# Editing a minibinder against ribosomal-protein-alanine N-acetyltransferase

The target is ribosomal-protein-alanine N-acetyltransferase from Actinomycetes, possibly a single domain of it: MRIRPYAPGDLDALYDICLRTGDNGRDASNRFADPRLLGEVYAAPYAAHDPGLVSVLVTDDERVVGYVIGCRDTLAFEDWCEREWWPELRARHLLPDPADESPDAGLVRQIHDRSVEVRPWLVDPASHPAHLHIDLLPEAQGGGWGRRLVERLVDQLVALDVPGLHLGVGSENTGAIAFYERLGLAPLDGPDDALILGRYLPVRDGVGSTEGRAG

The starting binder has 72 residues: MRLKDVDLNDEEELEEVRRRVVRFLRRKAERTGTEEYAAYLRRVEGKLAEMSPLYFRHFVKDNKAILARMLD

Structure prediction before any mutation:
Amino acid sequence: MRIRPYAPGDLDALYDICLRTGDNGRDASNRFADPRLLGEVYAAPYAAHDPGLVSVLVTDDERVVGYVIGCRDTLAFEDWCEREWWPELRARHLLPDPADESPDAGLVRQIHDRSVEVRPWLVDPASHPAHLHIDLLPEAQGGGWGRRLVERLVDQLVALDVPGLHLGVGSENTGAIAFYERLGLAPLDGPDDALILGRYLPVRDGVGSTEGRAG
Amino acid sequence: MRLKDVDLNDEEELEEVRRRVVRFLRRKAERTGTEEYAAYLRRVEGKLAEMSPLYFRHFVKDNKAILARMLD
């Protein structure tokens, strides 16, 4: 296996992997009627907004089996999505019947309800403006590839002078929490709040994120 | 009333949750050190204030754990 930059030909793989890992790391293919809906919300916008912050993990036969996607500025990304990403999706996906409790209906409501991401309300963008998602198919797990993908994105963010990053993780996903803690992420809201993890990044001048974490 | 005790099918209780979320965002926008973040929080406040009761119920249902931490 090897890591390489995202290319436009990889977009279908982002949708597929997002779906196949979309049930807390498990395959969500049998939960959704529209197999691309998860990717429209959680993967494809990142590749459209800043493809340079997308990296893929490929097998020796060039099959994409994982990715890391990132955003350098969460507020700017949310503004971009509101202008450039969500309007077309809203035109294609009508508001569902109020009684429809399907997983598809839930995502369509999120597309129409652009205040969905509450985690940025807990995270100061001055300290942790970036965020990321990482998804690996089962065959790609256990070889240190997840760490190497995240480290690649971290190096890119450091080169862009980004002071910090955050991510959300399910509080019951103890394996993912342990993984991120080894990468230097820590709870932003204290030990009982493993839902939001964050890390300061090295910056070139002044009182950057590294000095802020001494407290 | 704690968020964990709210009946999401009771429109008056749901509207009280809306008022609390709007108030939280407003206070945070007043206290943030950057105008960009304050403008973002005010925009989100406006969207939640205008959201239909149906969509707001689903929003609360989908985010109950995080909202409880913020509001309780």

The binder's three helices face a site built from target helices and loops. It includes nonpolar target residues such as L75, V118, W121 and L195, along with charged ones such as E101, R109 and D189.

All structures and outcomes here are computed, and none is measured in the lab. Each mutant is made from the current lead, the best design so far, and compared with it.

## 1. N63L

Binder N63, in helix 3, rests against target V118. What happens when leucine replaces this polar residue?

Result: The edit is predicted to be harmless but no help, and the starting design remains the current lead. L63 still meets V118, while the binder shifts: its F24 and Y40 reach target W121, and its V44 and L48 lose touch with it. These changes may offset one another.

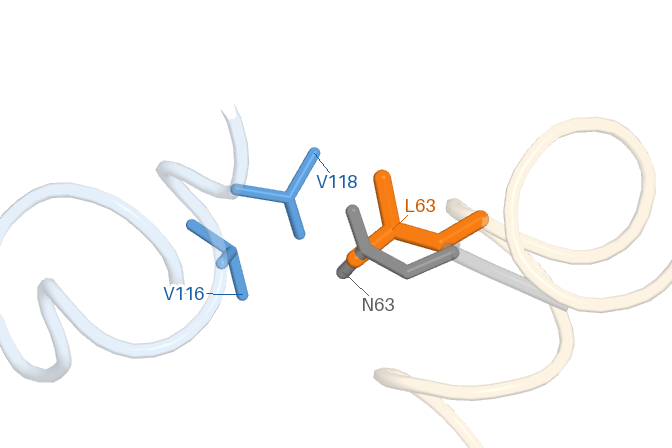
N63L near target V116 and V118, with the old side chain in gray, the new one in orange and target residues in blue. Here and below, any dashes link polar atoms that lie close in one sampled model; only those that persist from model to model count as bonds in the text.

## 2. K47Y

Binder K47, in helix 2, has no stable contact with the target. How does an aromatic ring fare there?

Result: The modelled interaction stays about the same, and the edit is dropped. Y47 only grazes target S115, probably burying too little surface to matter.

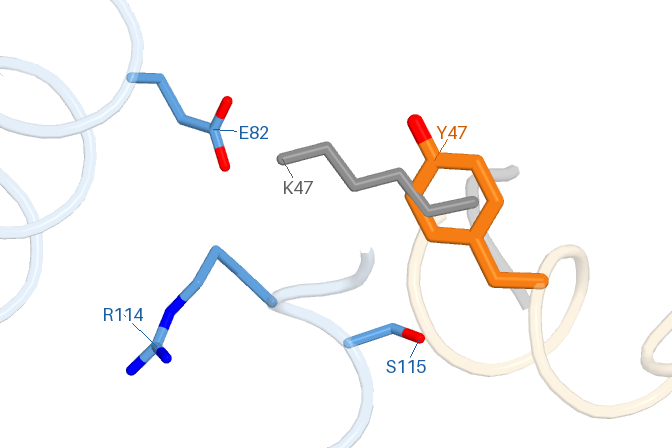
K47Y with target E82, R114 and S115.

## 3. E36R/I66L

Binder E36 in helix 2 lies against target L75, and binder I66 in helix 3 against target V118. What comes of reversing the first one's charge and reshaping the second?

Result: The pair is computed to be favorable and becomes the current lead. R36 keeps the L75 contact and forms a salt bridge with target D73, while L66 reaches target L195 and I196 as well as V118. Better charge pairing and wider nonpolar packing are both plausible causes, but neither edit is tested alone.

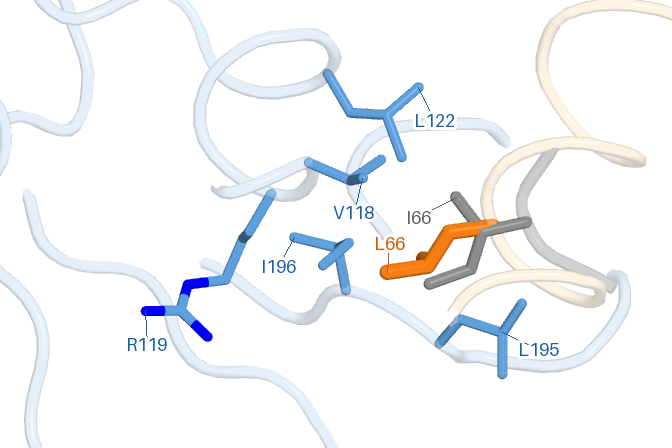
I66L among target V118, R119, L122, L195 and I196.

## 4. Y37V

Binder Y37, in helix 2, hydrogen-bonds to the backbone of target P120 and leans on target P125. What does valine do in its place?

Result: The modelled interaction gets weaker, so Y37 stays. V37 still touches P125, but it is short and has no hydroxyl to offer the backbone. The lost hydrogen bond is the likely cost, and valine's poor fit to helices may add to it.

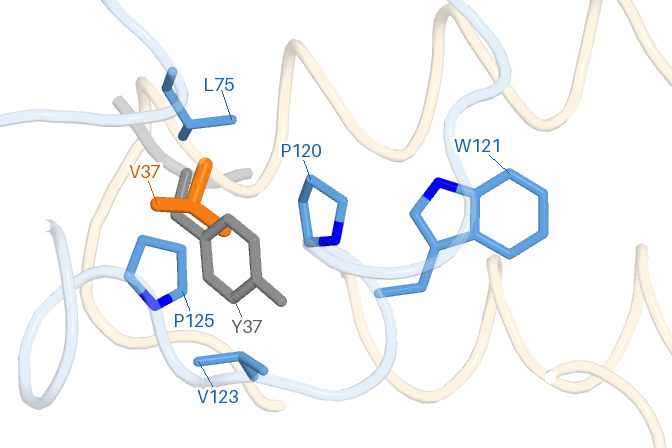
Y37V with target L75, P120, W121, V123 and P125.

## 5. Y55F

Binder Y55, in helix 3, sits against target L95. What follows from removing its hydroxyl?

Result: The change is computed to be neutral and is not kept. F55 holds on to L95 and also meets target D113, which suggests that the ring does most of the work here.

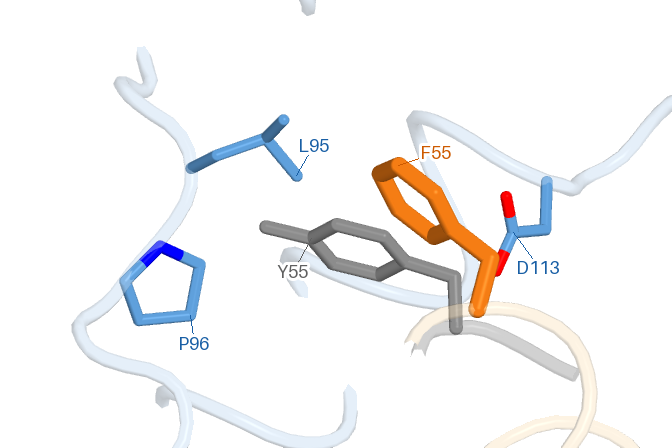
Y55F beside target L95, P96 and D113.

## 6. L25I

Binder L25, in helix 1, contacts target W121. Does it matter where this side chain branches?

Result: Isoleucine is predicted to be harmless, with no gain, so L25 remains. I25 contacts the same tryptophan, and the two equally sized nonpolar side chains seem to cover it similarly.

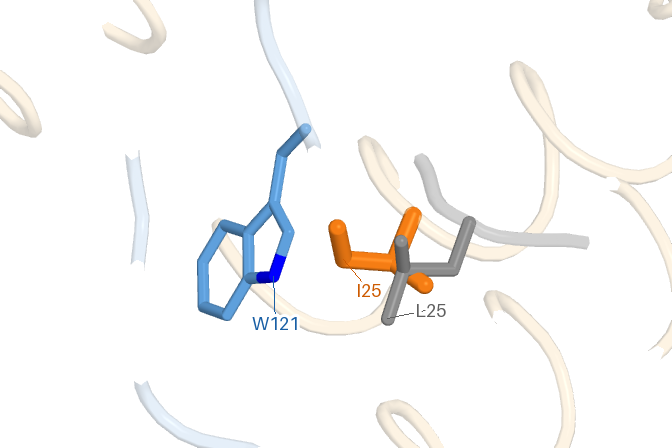
L25I next to target W121.

## 7. A65V

Binder A65, in helix 3, just brushes target L195. What is the effect of the larger valine?

Result: The modelled interaction is essentially unchanged, and the current lead keeps A65. V65 does settle against L195, but closer contact alone is apparently not enough.

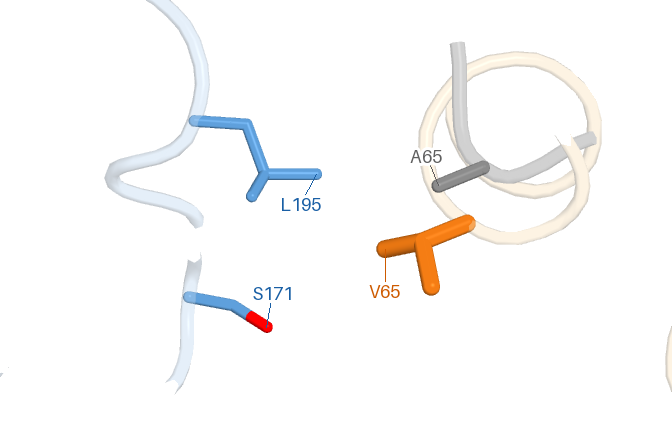
A65V with target S171 and L195.

## 8. R69K

Binder R69, in helix 3, lies against target D189 and hydrogen-bonds to its backbone. How does lysine, with the same charge, compare?

Result: R69K is predicted to be helpful and is carried forward. K69 hydrogen-bonds to the backbones of target D189, D192 and D193, forms a salt bridge with D189 and also touches target L195. Its compact ammonium group probably fits this acidic loop better than arginine's broad, flat tip.

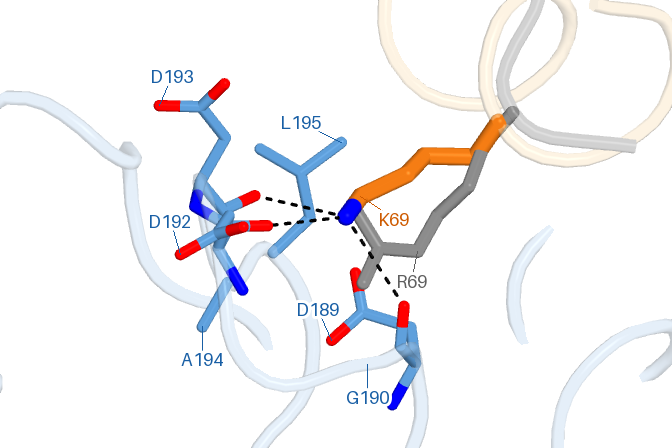
R69K at the target loop that includes D189, D192, D193 and L195.

## 9. V44H

Binder V44, in helix 2, touches target V116 and W121. What happens when a polar ring takes its place?

Result: The modelled interaction gets stronger, making this mutant the current lead. H44 stays against W121 and hydrogen-bonds to target S115. Nearby, binder Y40 gains contact with target E78, and binder L41 with W121. Histidine may suit this spot because it can both pack against an aromatic neighbor and bond to a polar one.

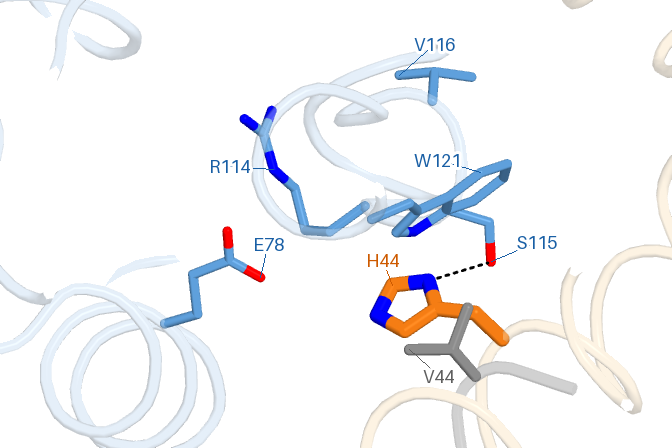
V44H with target E78, R114, S115, V116 and W121.

## 10. L66Y

Binder L66 nestles among target V118, R119, L195 and I196. How does this patch respond to tyrosine?

Result: The swap is computed to be neutral, so L66 is retained. Y66 meets the same target residues, suggesting that there is room for a ring but little to gain from one.

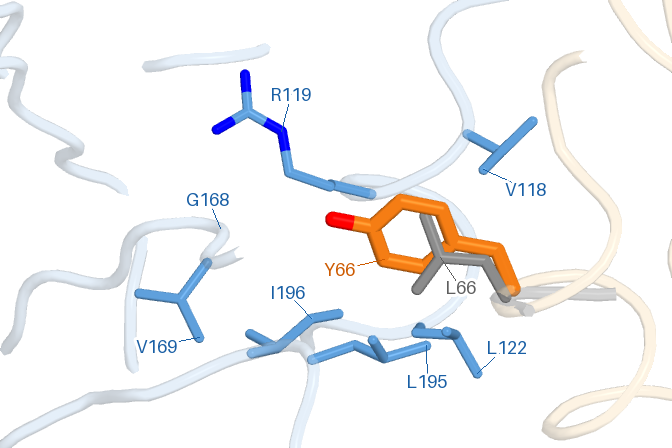
L66Y among target V118, R119, L122, L195 and I196.

## 11. Y40M/H44L

In helix 2, binder Y40 contacts target L75, E78 and P120 and hydrogen-bonds to E78. Binder H44 bonds to target S115 and touches W121. What if both become nonpolar, nonaromatic residues?

Result: The pair is predicted to be very harmful and is discarded. M40 lies against L75 and W121, and L44 against S115 and W121, but neither replaces the hydrogen bonds. Binder K28 and Y37 also lose their bonds to the target backbone at W121 and P120. The loss of this polar network probably explains the large drop, though the blame cannot be divided between the edits.

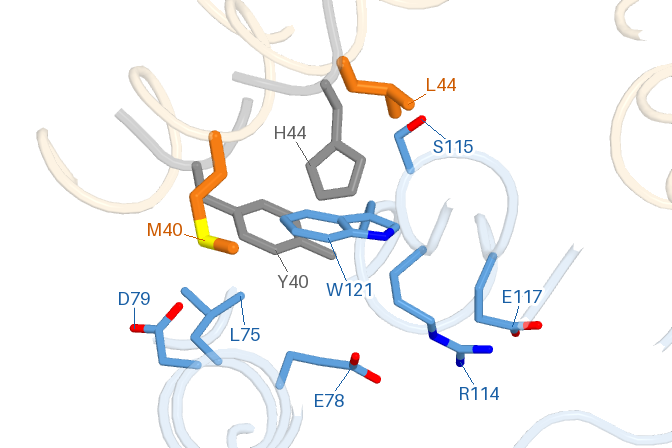
Y40M/H44L with target L75, E78, S115 and W121.

## 12. N63L

Binder N63 still rests on target V118, but the current lead has changed since the first mutant. What does leucine do in this setting?

Result: Once again it is predicted to be harmless without helping, and N63 stays. L63 touches target V116 as well as V118, while binder F24 replaces V21 against target W121. Extra nonpolar surface at position 63 seems to count for little.

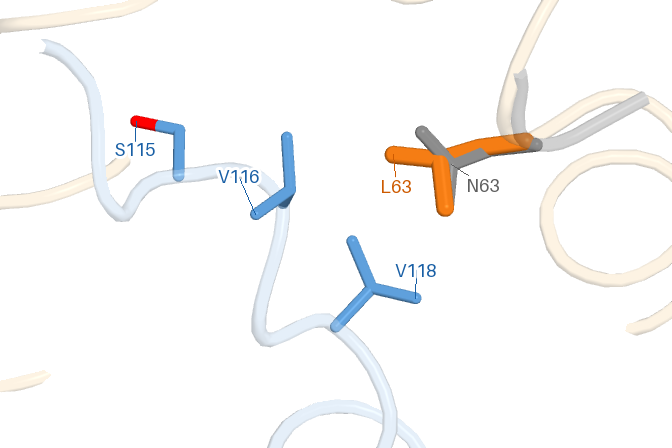
N63L near target S115, V116 and V118.

## 13. T34D

Binder T34, in the loop before helix 2, makes no lasting contact with the target. What does a negative charge do here?

Result: T34D is computed to be favorable and joins the current lead. D34 only skims target P125. Elsewhere, binder H44 gains a hydrogen bond to target W121, and binder M70 leaves target V118. These contacts do not clearly explain the gain. Aspartate can stabilize the start of a helix, so an effect within the binder is possible.

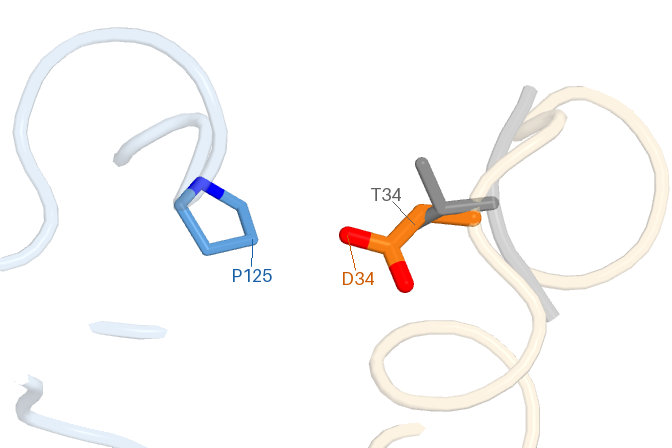
T34D near target P125.

## 14. L54A

Binder L54, in helix 3, leans on target P98. What comes of trimming it to alanine?

Result: The modelled interaction holds steady, and the edit is not adopted. A54 still reaches P98, so leucine's bulk appears dispensable. Binder Y40 loses its hydrogen bond to target E78, and binder H44 switches its bond from target W121 to S115, hinting that none of these bonds is decisive alone.

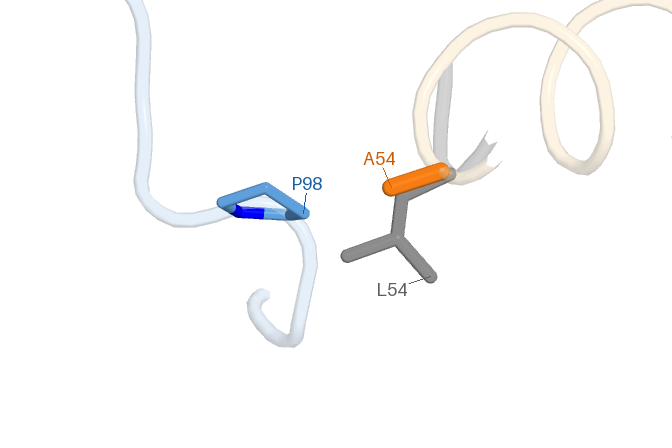
L54A beside target P98.

## 15. N63M/L66N

Binder N63 touches target V118, and binder L66 touches V118, L195 and I196. What happens when the first turns nonpolar and the second polar?

Result: This mutant is computed to be unfavorable, and the current lead stands. M63 adds contact with target V116, but N66 keeps only V118, and binder K69 loses its bonds to the backbones of target D189 and D192. Since leucine at 63 makes the same contacts as methionine at no predicted cost, L66N is the likelier cause, although it is not isolated.

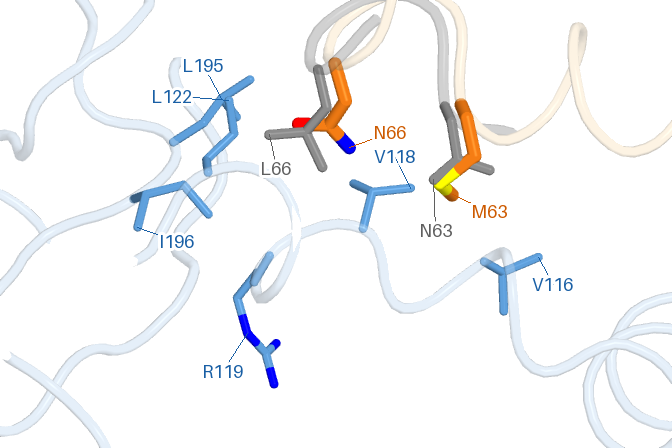
N63M/L66N with target V116, V118, L195 and I196.

## 16. K47E/L71I

Binder K47 now lies against target S115, while binder L71, in helix 3, has no regular partner on the target. How does a charge reversal at one fare alongside isoleucine at the other?

Result: The modelled interaction gets stronger, and both edits are kept. E47 forms a salt bridge with target R114, while I71 still has no stable contact. Binder F24 and Y40 move onto target W121 and binder M51 onto target D113, though binder R43 loses its salt bridge to target D79. The new charge pair, which neither lysine nor tyrosine can form, is a plausible reason, but a contribution from L71I cannot be excluded.

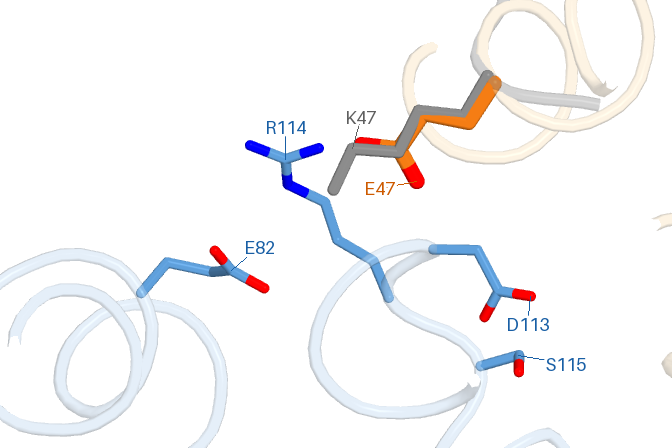
K47E with target E82, D113, R114 and S115.

## Which design ranks highest?

The last mutant, carrying T34D/E36R/V44H/K47E/I66L/R69K/L71I, is the best of the series. Its modelled interaction is far stronger than that of the starting design, and its interface is predicted with confidence.

Its sequence is: MRLKDVDLNDEEELEEVRRRVVRFLRRKAERTGDERYAAYLRRHEGELAEMSPLYFRHFVKDNKALLAKMID

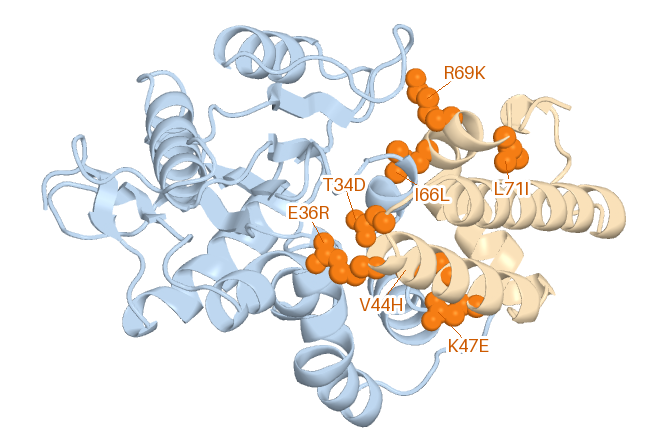
The whole final complex, with the target in pale blue, the binder in pale orange and side chains that differ from the start as orange spheres.

## What does this target want from a binder?

The predictions favor a largely nonpolar and aromatic cradle around target W121, drawn from all three binder helices and including F24, L25, Y40, L41, H44, L48, F59 and M70. Beside it, target V118, L195 and I196 suit a sizeable hydrophobic side chain at binder position 66, either leucine or tyrosine.

Around that core, they favor rings that both pack and hydrogen-bond: tyrosine at binder position 37, histidine at 44 and probably tyrosine at 40. Lysine is preferred over arginine at 69, facing the target's acidic loop. Arginine at 36 and glutamate at 47 complement target D73 and R114, though each is tested only with a second edit. Aspartate at 34 is also favored, for uncertain reasons.

The predictions argue against shrinking binder Y37 to valine, replacing the polar rings at 40 and 44 together and, most likely, putting a small polar residue at 66. They show little to gain from more nonpolar bulk at 63 or 65, and little sensitivity to the edits tried at 25, 54 and 55.